User: The target is the Fe2OG dioxygenase domain of the PKHD-type hydroxylase Daci_1172 from Delftia acidovorans.

Target sequence: KVLPPRFNRYEGGGTYGNHIDNAIFTIPGTAIKVRSDVSTTVFFSEPDEYEGGELIVEDTFGHQSVKLAAGDAIVYPGTSLHRVNPVTRGTRYASFFWTHS

Starting minibinder: ESFPFEILQLSNEPVLAKLKSVLDPKLFDRLQEARRRFKIVRDLFKSGDPDALEFYREAMQAFIEVIQEIIEQHPGDLFLFEEFRRRRRQ

This is the structural model for those sequences.
């Protein structure tokens, strides 16, 4: 099964992606409604290349603040809410996408 | 209690060794090529090459595609080594 489309998913939209050369962020909930059991964020910037920009992943028991090395990823439940704190300095490149299982 | 997440810390050699042992060899080779390409293009992008942005975007896309295939081949379950075993036994 060839899903999802390759490149439109990891470019920013909304406030967090208003500067493409400064941040890339995919807003969840804008994708087609498919069975989406797993969410993934891939980090493409090193943590010291930007300030702010933590990925916050929330569930019923709390939240995690995540800022991984370039080339690392975090995989979390597809039903989790998530947001990215504002990037206040530097450039954050990252991609968010869903996969079904 | 604990929030379930998995970290694919590909900069960690033990994680890579585990992935090599469980993934289809062609998929693992694609992962390594994507990582190599990403590092090269990232260095070029940081050096200010005006054409590097498109190469950087392409390298990121290729990397994402490999990660997607890895996750799809391991549906619903986890391939990170020690932390998941410890959780299950706790």
């Amino acid at each position: 099964k060839v899903l999802p489309p390759r490149f439109n998913r990891y470019e920013g939209g909304g406030t967090y992606g208003n500067h493409i050369d400064n941040a890339i962020f995919t807003i969840p909930g804008t994708a087609i409604k498919v069975r989406s059991d797993v969410s993934t964020t891939v980090f493409f910037s090193e943590p010291d290349e930007y300030e702010g920009g933590e990925l916050i992943v929330e569930d019923t028991f709390g939240h995690q603040s995540v800022k991984l090395a370039a080339g690392d990823a975090i995989v979390y439940p597809g039903t989790s809410l998530h947001r990215v704190n504002p990037v206040t300095r530097g450039t954050r490149y990252a991609s968010f996408f869903w996969t079904h299982s | 209690e604990s929030f379930p997440f998995e970290i694919l810390q590909l900069s960690n050699e033990p994680v890579l060794a585990k992935l090599k042992s469980v993934l289809d060899p062609k998929l693992f080779d694609r992962l390594q090529e994507a990582r190599r390409r990403f590092k090269i293009v990232r260095d070029l992008f940081k050096s200010g090459d005006p054409d590097a942005l498109e190469f950087y975007r392409e390298a990121m896309q290729a990397f994402i595609e490999v990660i997607q295939e890895i996750i799809e081949q391991h549906p619903g379950d986890l391939f990170l080594f020690e932390e998941f075993r410890r959780r299950r036994r706790q």

Model: All structures and binding outcomes here are computed predictions, not measurements.

User: Could the binder mutation E1→W cost it some grip on the target?

Model: No, the predicted grip stays about the same. E1 only grazes target F61, and although the pose shifts, the tryptophan finds no lasting partner.

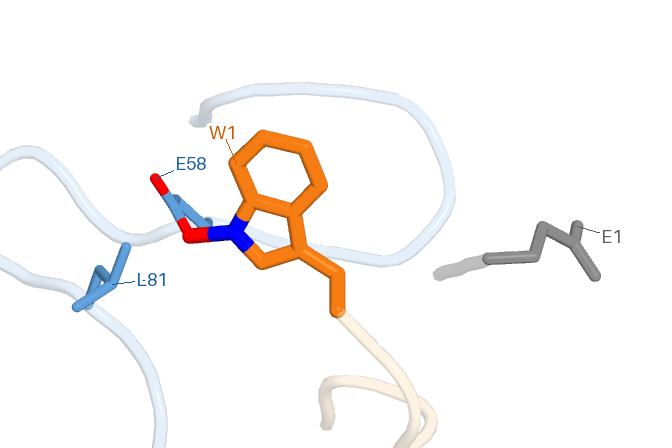
E1→W near target E58 and L81, with the old side chain gray, the new one orange and target residues blue. Here and below, any dashes link polar atoms that lie close in one sampled model; only those that persist from model to model count as bonds in the text.

User: Up, down or flat: binding after F5→K with F63→H?

Model: Down, in the prediction, with no reliable pose. Loop residue F5 lies against target Q64 and I74, and helix 3's F63 against target V42, F44 and G71. Polar replacements probably suit these largely nonpolar surfaces poorly, though either mutation could be responsible.

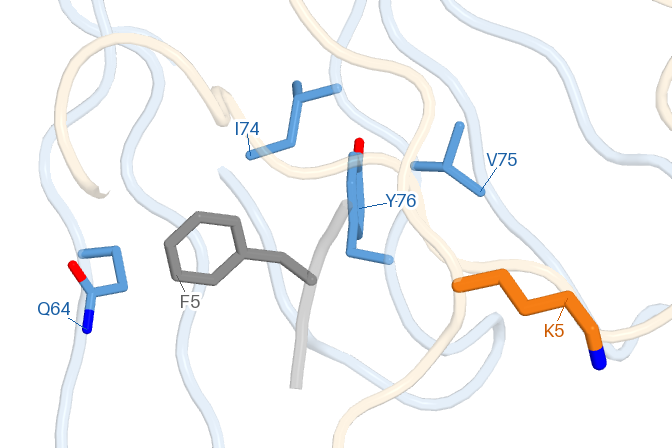
F5→K, overlaid on the earlier pose, with target Q64, I74, V75 and Y76.

User: Would you expect F5→L with E72→K to destabilise the complex?

Model: No, predicted stability barely changes. Leucine keeps target Q64 while losing I74, so the ring seems dispensable. Binder position 72 makes no steady contact with either charge.

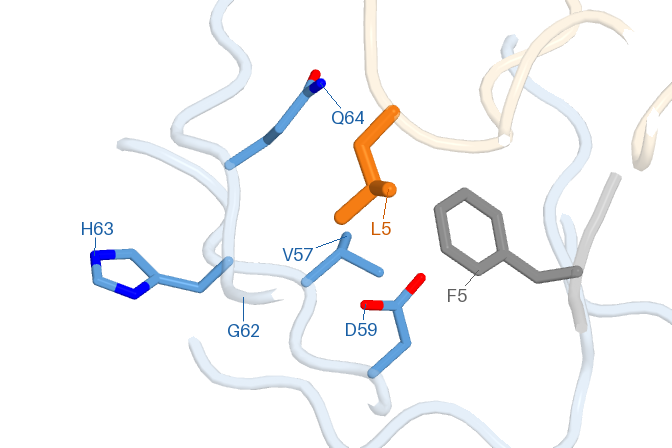
F5→L beside target V57, D59 and Q64.

User: Is binding lower or higher after F45→I, R57→Y and Q61→W?

Model: Higher, as modelled, and this becomes the baseline. In helix 2, I45 keeps target Y93 and adds F7. In helix 3, W61 covers target P4 and P5, where glutamine had no steady contact, while Y57 finds no partner. Binder R35 also gains a salt bridge to target D72. Extra nonpolar packing plausibly helps, but no mutation is isolated.

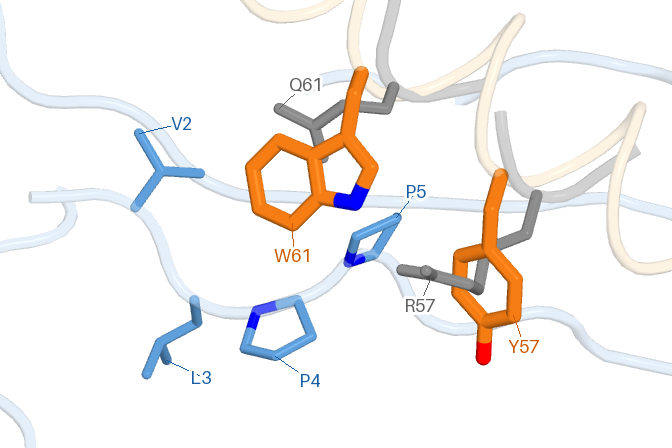
Q61→W and R57→Y with target V2, L3, P4 and P5.

User: Suppose I64→L goes in. What happens to binding?

Model: Predicted binding decreases. Leucine keeps target P5 and F97 but trades V2 for V42, F44 and S95. The pose shifts and binder R35 loses its salt bridge, suggesting that shape matters here beyond hydrophobicity.

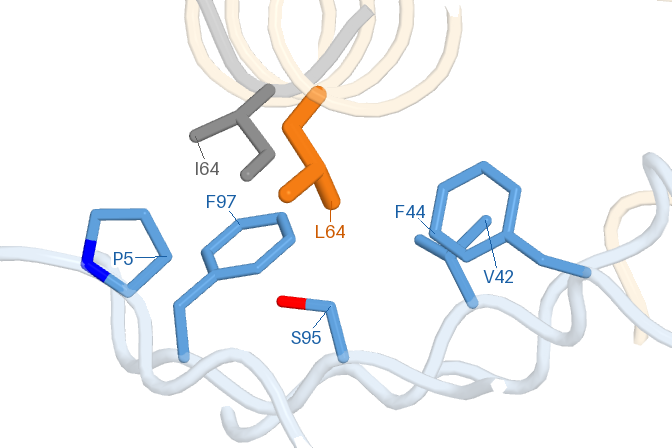
I64→L among target P5, V42, F44, S95 and F97.

User: Does E6→F with S11→D strengthen or weaken the complex?

Model: It is predicted to weaken it. F6 keeps the backbone hydrogen bond to target V75 and adds packing there, but position 11 loses its hydrogen bonds to target D72. Aspartate may be repelled by that like charge, though F6 could also contribute.

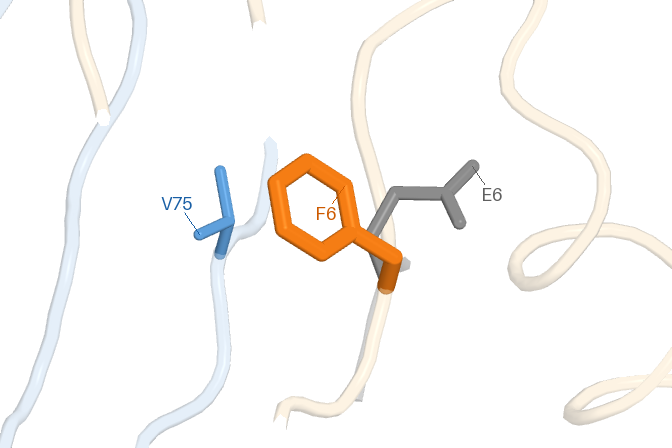
E6→F beside target V75.

User: Could E33→R loosen the binder's grip?

Model: No, the modelled grip is much as before. Neither side chain at this helix 2 position steadily touches the target, which probably explains why charge reversal is tolerated.

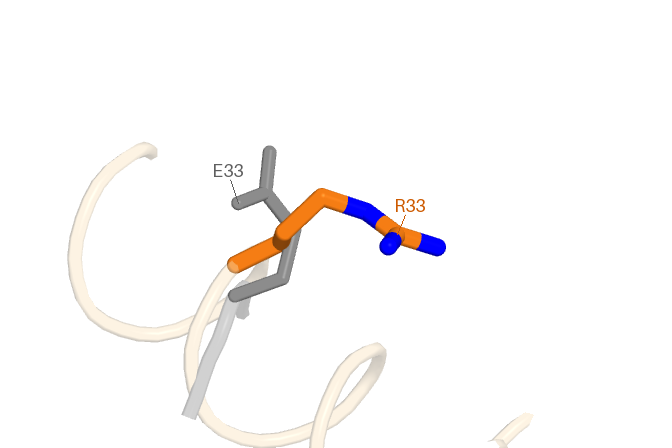
E33→R, with no target residue close enough to draw.

User: Up, down or flat after F5→H?

Model: Flat, by prediction. Histidine keeps target P77, leaves Q64, I74 and Y76, and meets D59. The pose shifts, with binder L8's backbone pairing with target V75 instead of A73. The loop apparently has comparable alternative arrangements.

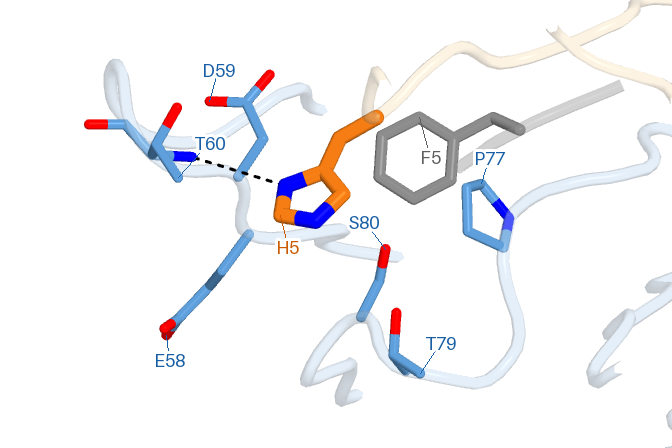
F5→H near target D59, T60 and P77.

User: Would you expect Y56→H to destabilise the complex?

Model: No, the complex is predicted to be more stable, making this the baseline. Like tyrosine, this helix 3 histidine packs against target F7, F44 and S95 and hydrogen-bonds to S95, so its own contacts don't explain the gain. The smaller ring may allow better seating: the pose shifts, and binder I7 reaches target Q64 while L8 pairs with target V75.

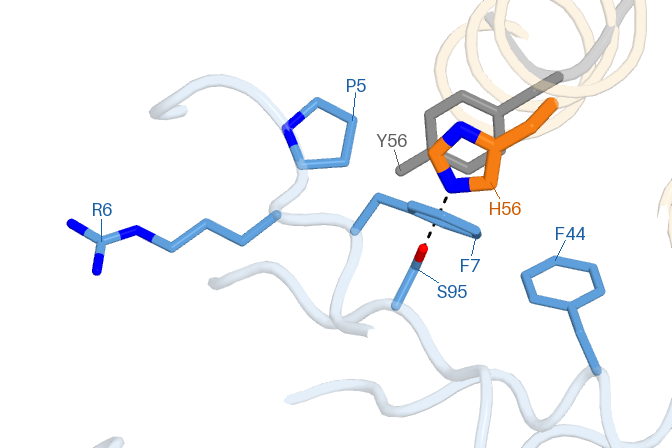
Y56→H among target F7, F44 and S95.

User: Is binding lower or higher after L8→M?

Model: Essentially the same in the model. Methionine adds packing against target V75 and keeps the backbone hydrogen bond, which needs no particular side chain.

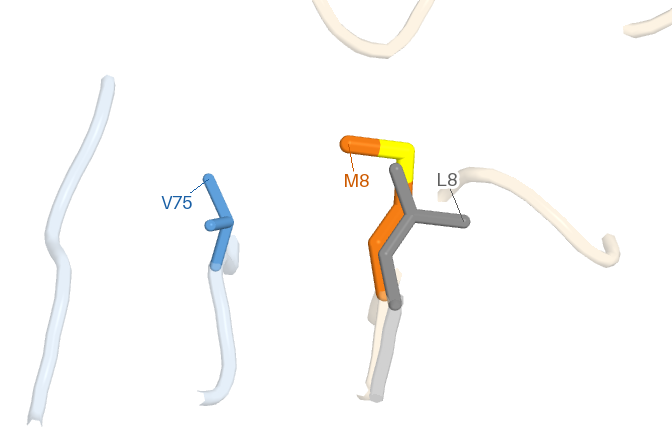
L8→M beside target V75.

User: What happens to binding with H56→M, W61→I and I64→S?

Model: It is expected to decrease. M56 loses the hydrogen bond and packing at target S95, I61 loses target P4, and S64 loses target P5. Helix 3's contacts thin out, but the blame can't be divided.

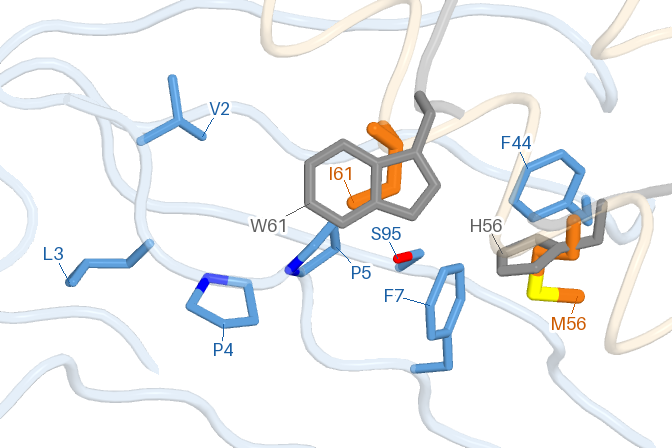
H56→M and W61→I with target P4, P5, F7, F44 and S95.

User: Does F38→N with I64→Q strengthen or weaken the complex?

Model: It strengthens the modelled complex and becomes the baseline. Q64 still packs against target P5 and F97, and its amide hydrogen-bonds to the backbone of target L3 and W98. In helix 2, N38 keeps target V42 and G71 but loses F44, while binder K39 gains a salt bridge to target D72. Satisfying backbone groups without sacrificing packing may help, though the mutations aren't separated.

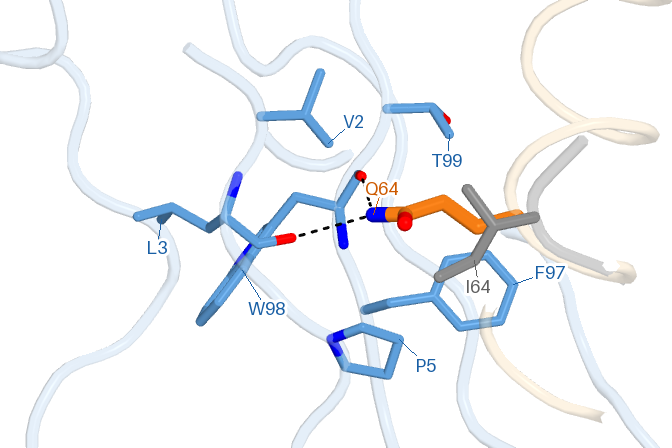
I64→Q among target L3, P5, F97 and W98.

User: Could R35→Q, I45→R and I67→K cost the binder some grip?

Model: Yes, the predicted grip loosens sharply, and no dependable pose remains. R35 only brushes target G71, but I45 packs against target F7, F44 and Y93, and I67 against target F97 and T99. Burying charges at those two sites is the likeliest problem.

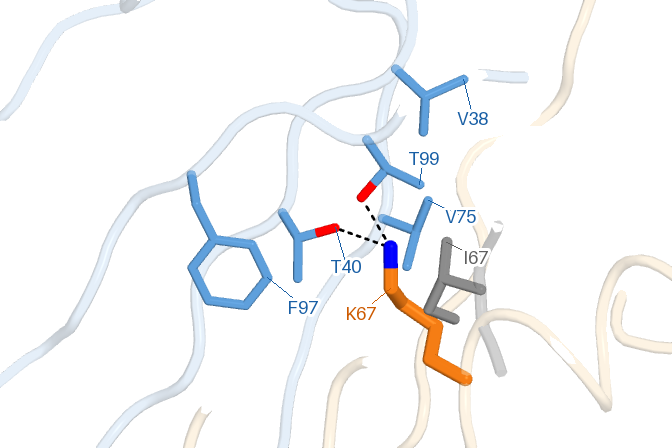
I67→K near target V38, T40, V75, F97 and T99.

User: Up, down or flat after N38→F with Q64→A?

Model: Down, as computed. F38 regains target F44, but alanine cannot hydrogen-bond to target L3 and W98 and loses P5. Binder K39's salt bridge also goes. This fits a useful role for glutamine without isolating it.

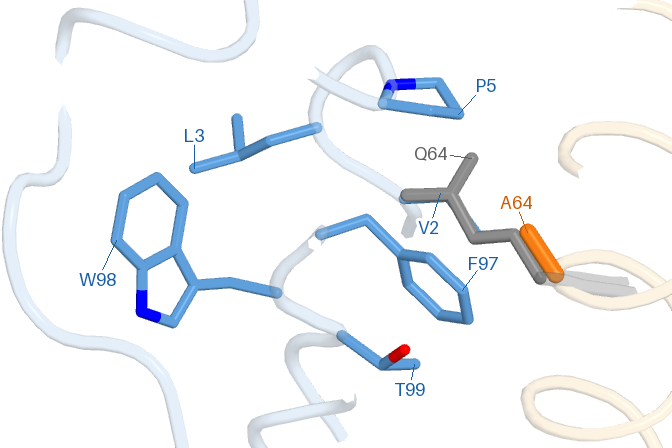
Q64→A near target L3, P5, F97 and W98.

User: Would you expect E6→I to destabilise the complex?

Model: Yes, destabilisation is predicted. In the baseline, E6 hydrogen-bonds to target T60's backbone, despite lying near negatively charged target D59. Isoleucine instead pairs with and packs against target V75, displacing binder L8's backbone bond as the pose shifts. A hydrophobic residue here may favor a poorer loop alignment.

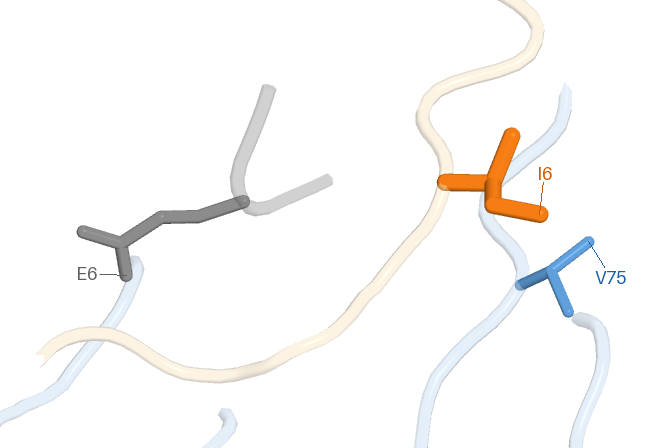
E6→I beside target V75.

User: Is binding lower or higher after E6→D?

Model: Neither, the prediction is essentially unchanged. The shorter aspartate leaves target D59 and T60 and merely grazes P77. The T60 hydrogen bond thus seems expendable, perhaps offset by reduced repulsion.

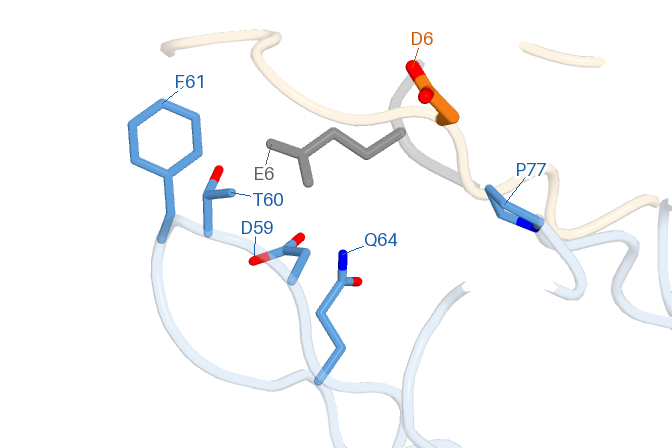
E6→D near target D59, T60 and P77.

User: Suppose N38→R goes in. What happens?

Model: Predicted binding stays put. Arginine keeps target V42 and G71, adds A73 and hydrogen-bonds to G71's backbone. Binder K39 loses its salt bridge to target D72, so gains and losses may cancel.

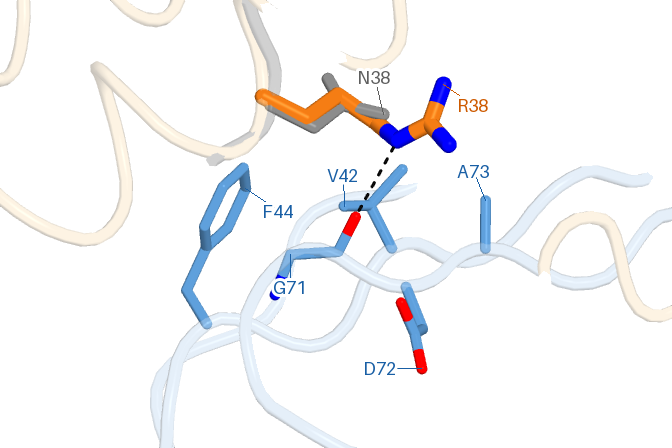
N38→R with target V42, G71, D72 and A73.

User: Does R42→K with F63→E strengthen or weaken the complex?

Model: It greatly weakens the predicted complex, and the pose shifts. In helix 2, K42 loses arginine's hydrogen bond to target A70's backbone and its packing on G71. E63 keeps target F97 but abandons T40, V42 and A73. A charge in that mostly nonpolar pocket is the stronger suspect, though not tested alone.

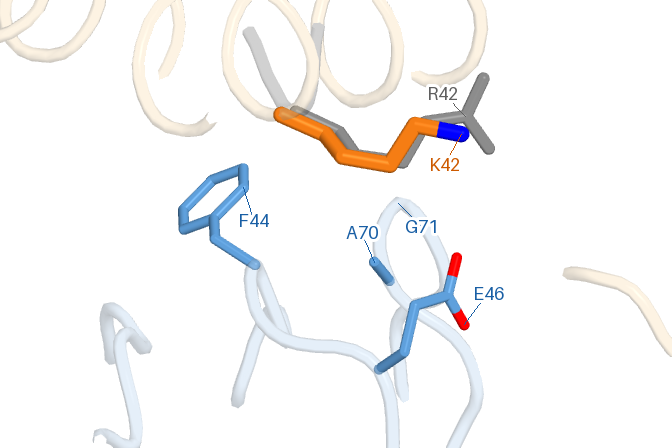
R42→K near target F44, E46, A70 and G71.

User: Could I7→P, R42→H and A52→F cost the binder some grip?

Model: No, the expected grip is about the same. P7 keeps target Q64, I74 and Y76 and adds V57 and D59, while F52 newly reaches target F7. H42 packs against target F44 and A70 but loses the hydrogen bond, and binder K39's salt bridge disappears. More packing brings no clear net gain.

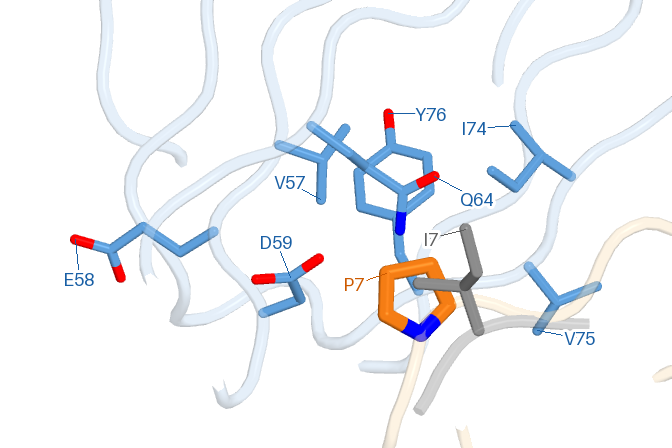
I7→P among target V57, D59, Q64, I74 and Y76.

User: Which design comes out best overall?

Model: The baseline carrying F38→N, F45→I, Y56→H, R57→Y, Q61→W and I64→Q. It has a confidently modelled interface and is predicted to bind far better than the start.

Its sequence: ESFPFEILQLSNEPVLAKLKSVLDPKLFDRLQEARRRNKIVRDLIKSGDPDALEFHYEAMWAFQEVIQEIIEQHPGDLFLFEEFRRRRRQ

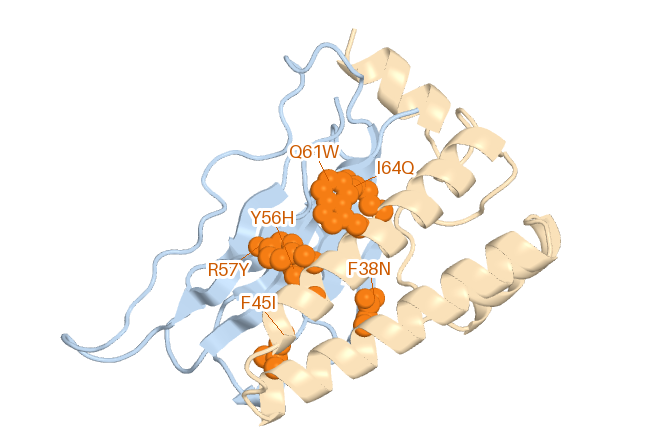
The final complex, with the target pale blue, the binder pale orange and side chains that differ from the start as orange spheres.

User: What does this target want from a binder?

Model: The predictions favor nonpolar packing from helices 2 and 3, supported by well-placed hydrogen bonds. On the binder, that means I45 against target F7, F44 and Y93, M60 and F63 around target V42, W61 over target P4 and P5, and I67 against target F97. Histidine is preferred to tyrosine at 56, beside target S95. At 64, the best design uses glutamine, which both packs and reaches the target's backbone.

The binder's N-terminal loop pairs its backbone with the target strand at A73 and V75, while binder S11 and K39 engage target D72. Acidic residues fare better than hydrophobic ones at binder position 6, whereas 1, 5, 8, 33 and 38 tolerate some change.

The predictions argue against leucine at 64. With less certainty, because the mutations came in groups, they also disfavor small residues at 64, aspartate at 11, charges at 45, 63 or 67, and histidine at 63.